# Side-chain choices in a minibinder against an HNH endonuclease

A phenylalanine on a loop is the landmark of this site on the target, an HNH endonuclease. Its aromatic ring lies beside a helical surface of leucine, isoleucine and tyrosine, offering a largely nonpolar patch to a 63-residue minibinder.

Target sequence: MRTKNAKAITKAESAYLGWVKSQPCGVCGQAGPSDAHHIEQGKHFLCIPLCKDCHQGSFNGLHGQARIWSVLKKTELSVLNDTIGAYSR

Starting binder sequence: MTTTQEALLIATESFLRWLFSRWPMKKAEGGRRGNRAARDIEAMMANQRRIKRDLLRSVAAAQ

Computed backbone of the complex, before any changes:
């Protein structure tokens, strides 16, 4: 289940992460399922839904040239702000 | 409080804490220097405080 260095995920964290994975991409809006991208490693509530292209695509992806992020004026923070907003509804 | 409500409360608090850690640095530099990043952080903090307030009011009303 866990190594001695693993941290337990709470029920609340698991619920949020599961919901994030079901959501459309926070950048381009592509229908889910999405990757749950951690803005900061180990912080499960600092997580946003991204499609593969916006996450890791060489042209559009956050880890690539991030072009669609620039065009749509999105940042990890603005997407997280919107993601928590959607969760509240 | 449901698991969903608990997660929302913790998510808003976690994000507020993280935003605040970035905002005190910008605030110490002096507010009106045209710092769009500081204004954006303030707006997100305000949004998260509203979400938290509305959640707590909703929880209180159901009791």
């Amino acid at each position: 289940m866990r190594t001695k260095n693993a941290k337990a995920i709470t029920k609340a964290e698991s619920a949020y992460l599961g919901w994030v994975k079901s959501q459309p991409c926070g950048v381009c809006g592509q229908a889910g399922p999405s990757d749950a991208h951690h803005i900061e490693q180990g912080k499960h509530f600092l997580c946003i839904p991204l499609c593969k292209d916006c996450h890791q695509g060489s042209f559009n992806g956050l880890h690539g040239q991030a072009r669609i992020w620039s065009v749509l004026k999105k940042t990890e923070l603005s997407v997280l702000n919107d993601t928590i907003g959607a969760y509240s509804r | 409080m449901t698991t969903t409500q608990e997660a929302l409360l913790i998510a808003t608090e976690s994000f507020l804490r993280w935003l605040f850690s970035r905002w005190p640095m910008k605030k110490a530099e002096g507010g009106r220097r045209g710092n769009r990043a500081a204004r954006d952080i303030e707006a997100m903090m305000a949004n998260q405080r509203r979400i938290k307030r509305d959640l707590l009011r909703s929880v209180a009303a159901a009791q």

All structures here are predicted, and every outcome comes from scoring their interfaces, not from measurement.

Binder helix 1 initially runs from target K11 and A12, past the landmark F45, to L46 and L77. Helix 2 meets target L77, N81 and I84. Each trial makes a substitution in the incumbent, the best design so far, and is judged against it.

## 1. I10K

I10K is superior by the score and becomes the incumbent. In helix 1, both the old isoleucine and the new lysine rest against target F45, while binder A7 loses touch with F45 and binder W18 with target I39. These contacts do not explain the gain. Possibly lysine suits the helix better than β-branched isoleucine, while its methylene groups still cover the ring.

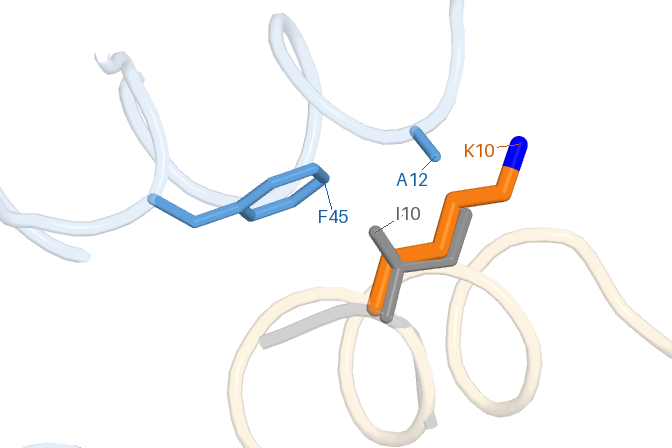
I10K near target A12 and F45, with the old side chain gray, the new one orange and target residues blue. In every panel, a dashed line is a polar contact in that particular model; the description keeps to bonds found in a majority of the models.

## 2. T12I

T12I brings a large predicted loss. The threonine, in helix 1, only grazes target I84, yet with isoleucine the binder cannot be placed confidently. The extra bulk or the missing hydroxyl may matter, but so slight a contact leaves the cause open.

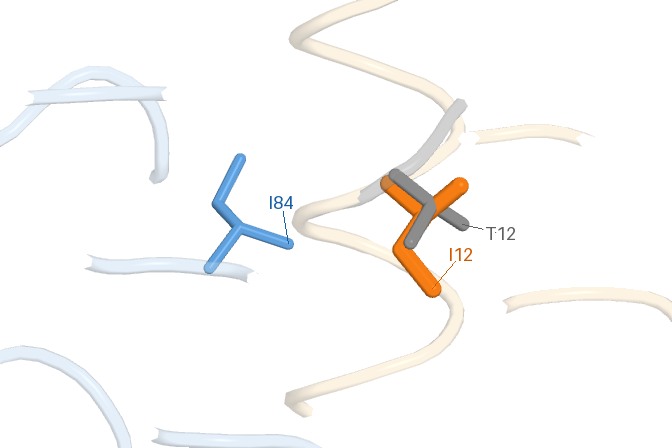
T12I beside target I84.

## 3. M44N

By the score, M44N is far inferior. Methionine reaches from helix 2 to target L77 and N81, whereas the asparagine variant has no reliable docked arrangement. A short, polar amide probably cannot replace a flexible, nonpolar chain against the target's leucine.

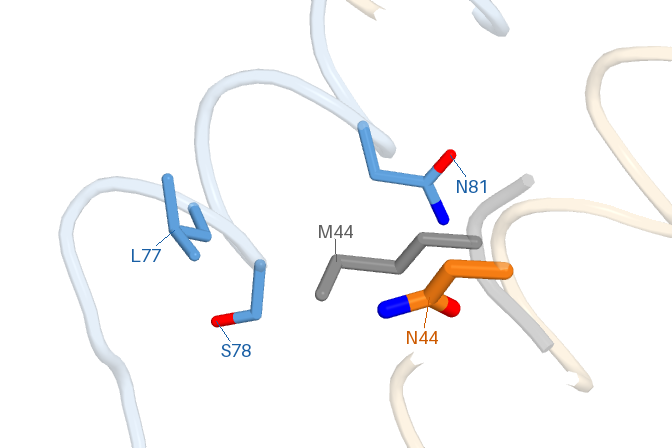
M44N, superimposed on the incumbent's pose, with target L77, S78 and N81.

## 4. P24Q

P24Q yields a predicted gain and is carried forward. Neither residue at this helix 1 position makes lasting contact with the target, although binder W18 regains target I39. The effect is presumably indirect: proline lacks the backbone NH used in helical hydrogen bonds, so glutamine may steady the helix.

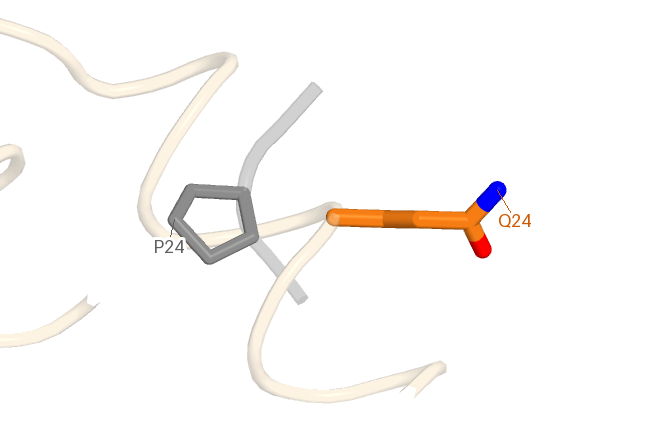
P24Q, with no target residue near enough to draw.

## 5. K10V

The K10V variant is predicted to bind more weakly, so lysine stays. Valine meets target F45 just as lysine does, leaving no lost partner to blame. Like the original isoleucine, however, it branches at the β-carbon, which supports the idea that this shape is unfavorable here.

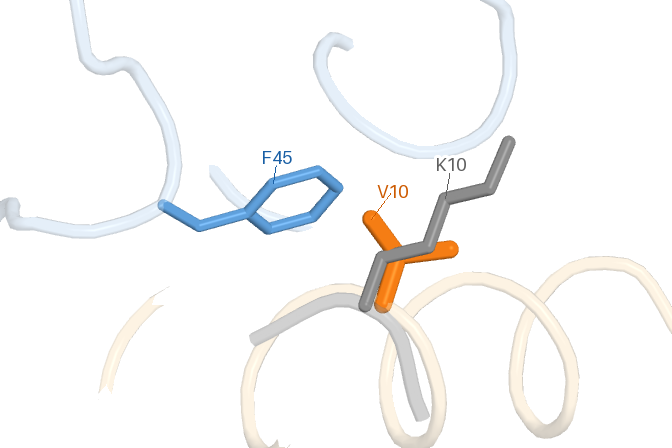
K10V against target F45.

## 6. A7M

A large predicted loss follows from A7M. The helix 1 alanine sits against target A12 and Y87; methionine keeps Y87 but trades A12 for target A15 and Y16. Binder T3, A11 and F15 lose target K11, I84 and L77, respectively, while binder K10 picks up A12 and binder S14 picks up F45. The longer chain seems to disturb how the helix is seated.

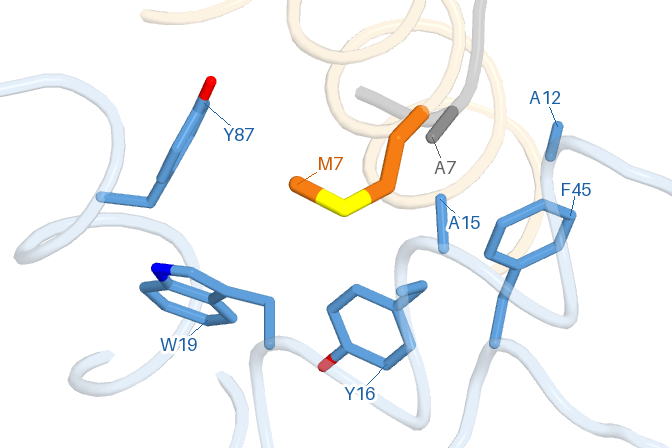
A7M among target A12, A15, Y16, W19, F45 and Y87.

## 7. A7L

A7L is far inferior by the score. Leucine touches target A12 and A15 but gives up Y87. Binder T4 and L8 now reach target W19, and binder Q5 reaches Y87, while binder T3, E6 and L8 lose target K11, A12 and S88, respectively. Both leucine and methionine favor helices, so limited room is the likelier problem at position 7.

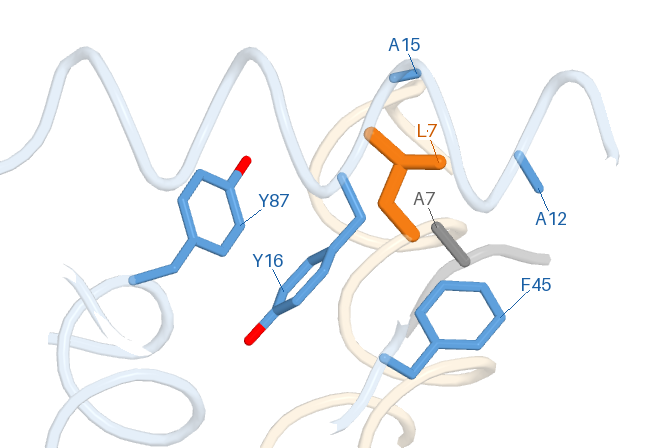
A7L with target A12, A15, Y16, F45 and Y87.

## 8. L8E

With L8E, the design is predicted to bind far more weakly. The helix 1 leucine lies against target Y87 and S88, and the glutamate variant finds no confident placement. One plausible cause is the cost of partly shielding a negative charge from water without a compensating partner.

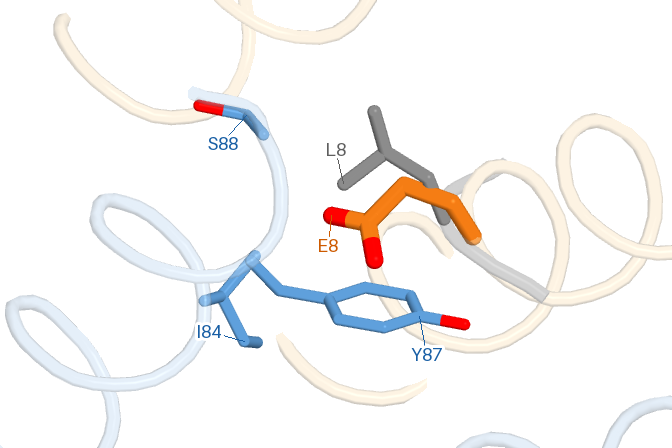
L8E, overlaid on the incumbent's pose, near target I84, Y87 and S88.

## 9. K10L

K10L leaves the score essentially unchanged, and the incumbent keeps lysine. Both side chains lean on target F45, so a positive charge appears unnecessary. Leucine branches farther from the backbone than isoleucine or valine, which may be why it matches lysine when they do not.

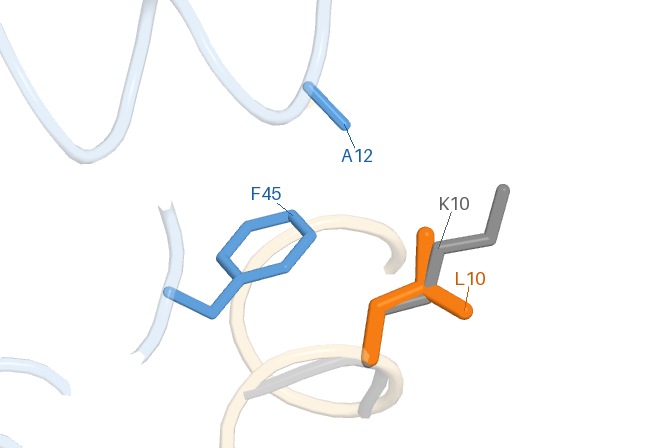
K10L beside target A12 and F45.

## 10. F15W

F15W causes a large predicted loss. From helix 1, phenylalanine contacts target L46, L77, L80, N81 and I84. Tryptophan keeps I84 but otherwise turns to target Y16, F45 and Y87, hydrogen-bonding to the F45 backbone.

The binder shifts: its T4 and A7 leave target Y87 and its E6 leaves target A12, while its K10, S14 and W18 find new partners. The larger ring probably does not fit the original space, and the new contacts do not compensate.

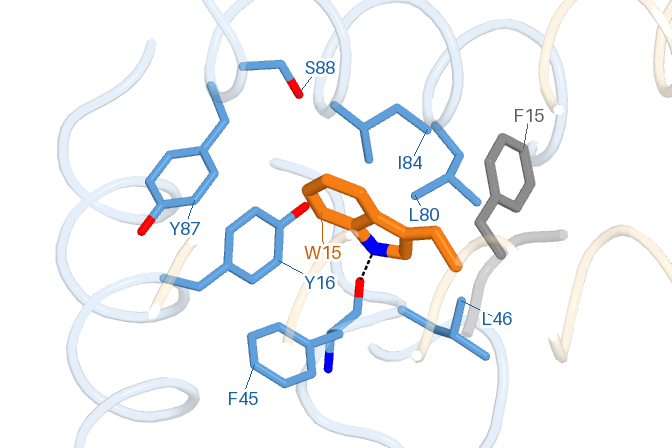
F15W among target Y16, F45, L46, L80, I84, Y87 and S88.

## 11. W18L

The W18L variant is predicted to bind more tightly and takes over as the incumbent. Tryptophan in helix 1 touches target I39, L46 and L77; leucine retains L46 and L77. A compact aliphatic chain may fit these target leucines more comfortably, and the I39 contact appears dispensable.

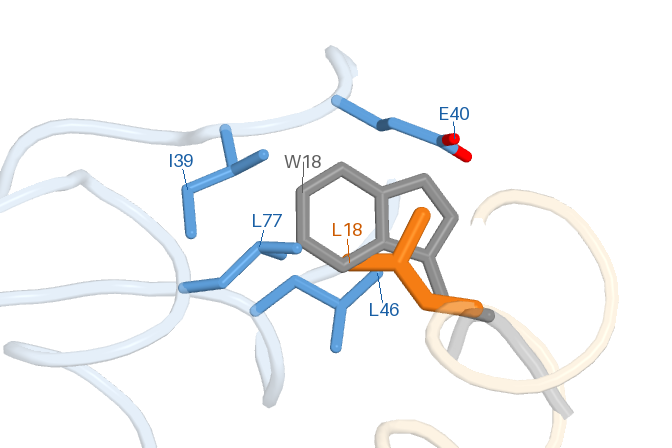
W18L with target I39, E40, L46 and L77.

## 12. T3I

T3I is about level with the incumbent by the score and is not kept. Either residue, near the start of helix 1, contacts target K11, and in the variant binder M44 also reaches target S78. Making this edge of the interface more hydrophobic offers no evident advantage.

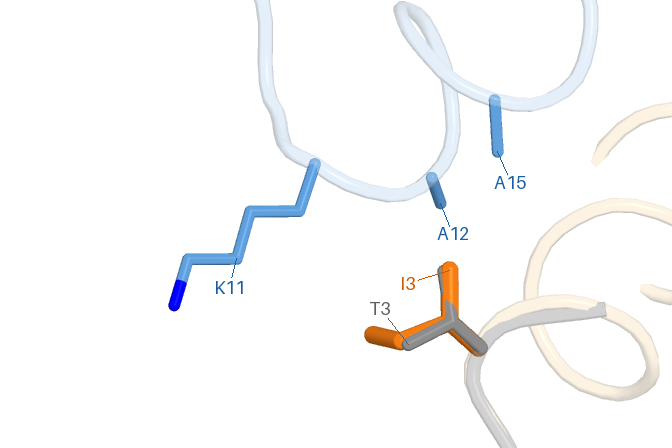
T3I near target K11, A12 and A15.

## 13. F15I

F15I produces no clear predicted gain or loss, so phenylalanine remains. Isoleucine holds target L80, N81 and I84 but releases L46 and L77. Binder S14 and L19 take up those residues, respectively, and binder M44 adds target S78. Neighbors can apparently compensate for a smaller nonpolar side chain here, so an aromatic ring seems optional.

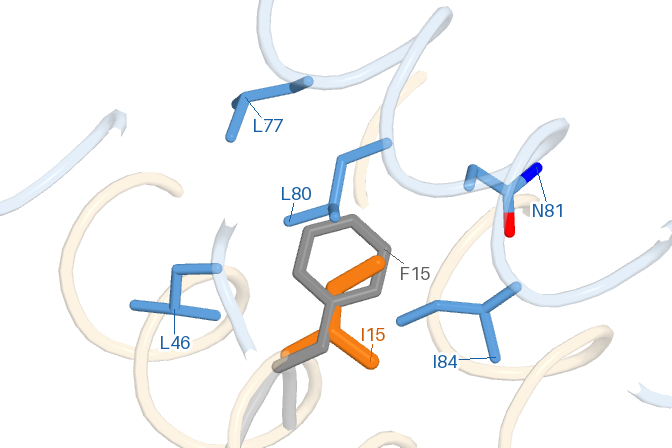
F15I facing target L46, L77, L80, N81 and I84.

## 14. Q48L

Predicted binding is much the same with Q48L, which is set aside. The helix 2 glutamine hydrogen-bonds to target N81 and rests on I84, whereas leucine only brushes them. That bond may contribute little overall, as often happens when polar groups can bond to water instead.

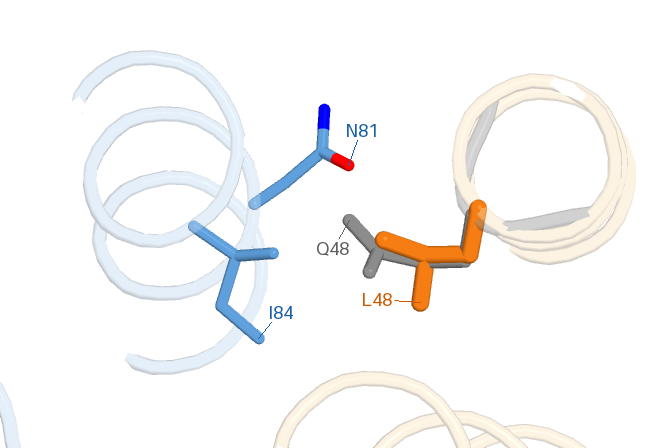
Q48L next to target N81 and I84.

## 15. K10R

K10R scores on a par with the incumbent, and lysine is retained. Arginine preserves the contact with target F45. Like lysine and leucine, it favors helices and has no β-branch, consistent with the pattern inferred for this position.

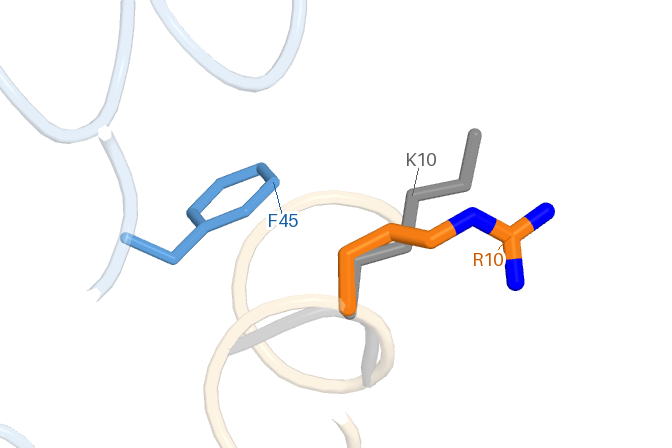
K10R alongside target F45.

## 16. L8Q

L8Q is roughly neutral by the score, leaving the incumbent in place. Glutamine keeps leucine's contacts with target Y87 and S88 and adds a hydrogen bond to the Y87 backbone. Meanwhile, binder T4 loses Y87 and binder Q48 loses target I84. Since glutamine resembles glutamate in size and shape, the loss with L8E probably reflects charge.

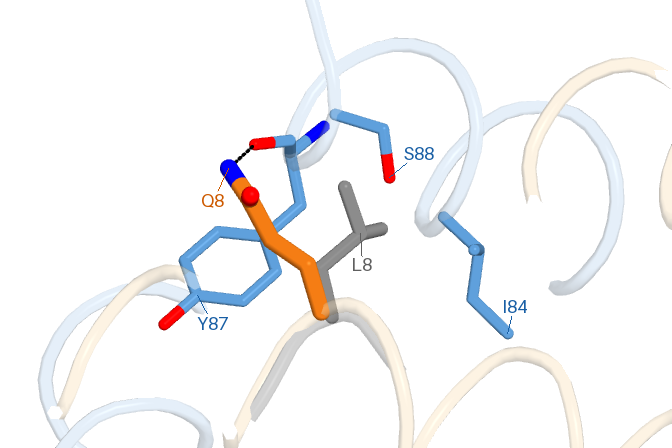
L8Q beside target I84, Y87 and S88.

## The resulting design

The best design overall is I10K/P24Q/W18L. It is far superior to the start by the score, and its interface is predicted with confidence. In this model, binder R22 and I41 also contact target L77.

Final binder sequence: MTTTQEALLKATESFLRLLFSRWQMKKAEGGRRGNRAARDIEAMMANQRRIKRDLLRSVAAAQ

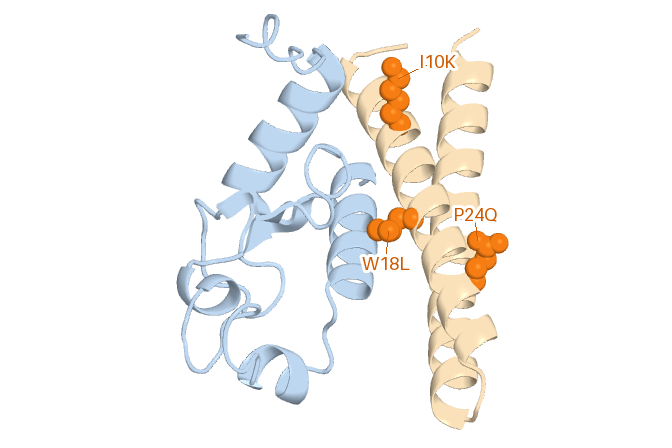
The whole final complex, with the target pale blue, the binder pale orange and the I10K/P24Q/W18L side chains as orange spheres.

## What this target wants from a binder

The predictions favor a nonpolar center, with binder positions 11, 15, 18 and 44 covering target F45, L46, L77, L80 and I84. Phenylalanine or isoleucine serves at 15, leucine is preferred to tryptophan at 18, and methionine is strongly preferred to asparagine at 44. Binder A11 remains untested, as does binder N47, which hydrogen-bonds to target N81.

Around that center, they favor a small alanine at binder position 7, an uncharged leucine or glutamine at 8, and lysine, arginine or leucine at 10 against target F45. Threonine is preferred to isoleucine at 12 and glutamine to proline at 24, despite little or no target contact. Positions 3 and 48 tolerate the nonpolar replacements tried, without benefit.

The predictions argue against added bulk at 7 and 15, negative charge at 8, β-branching at 10 and a short polar side chain at 44.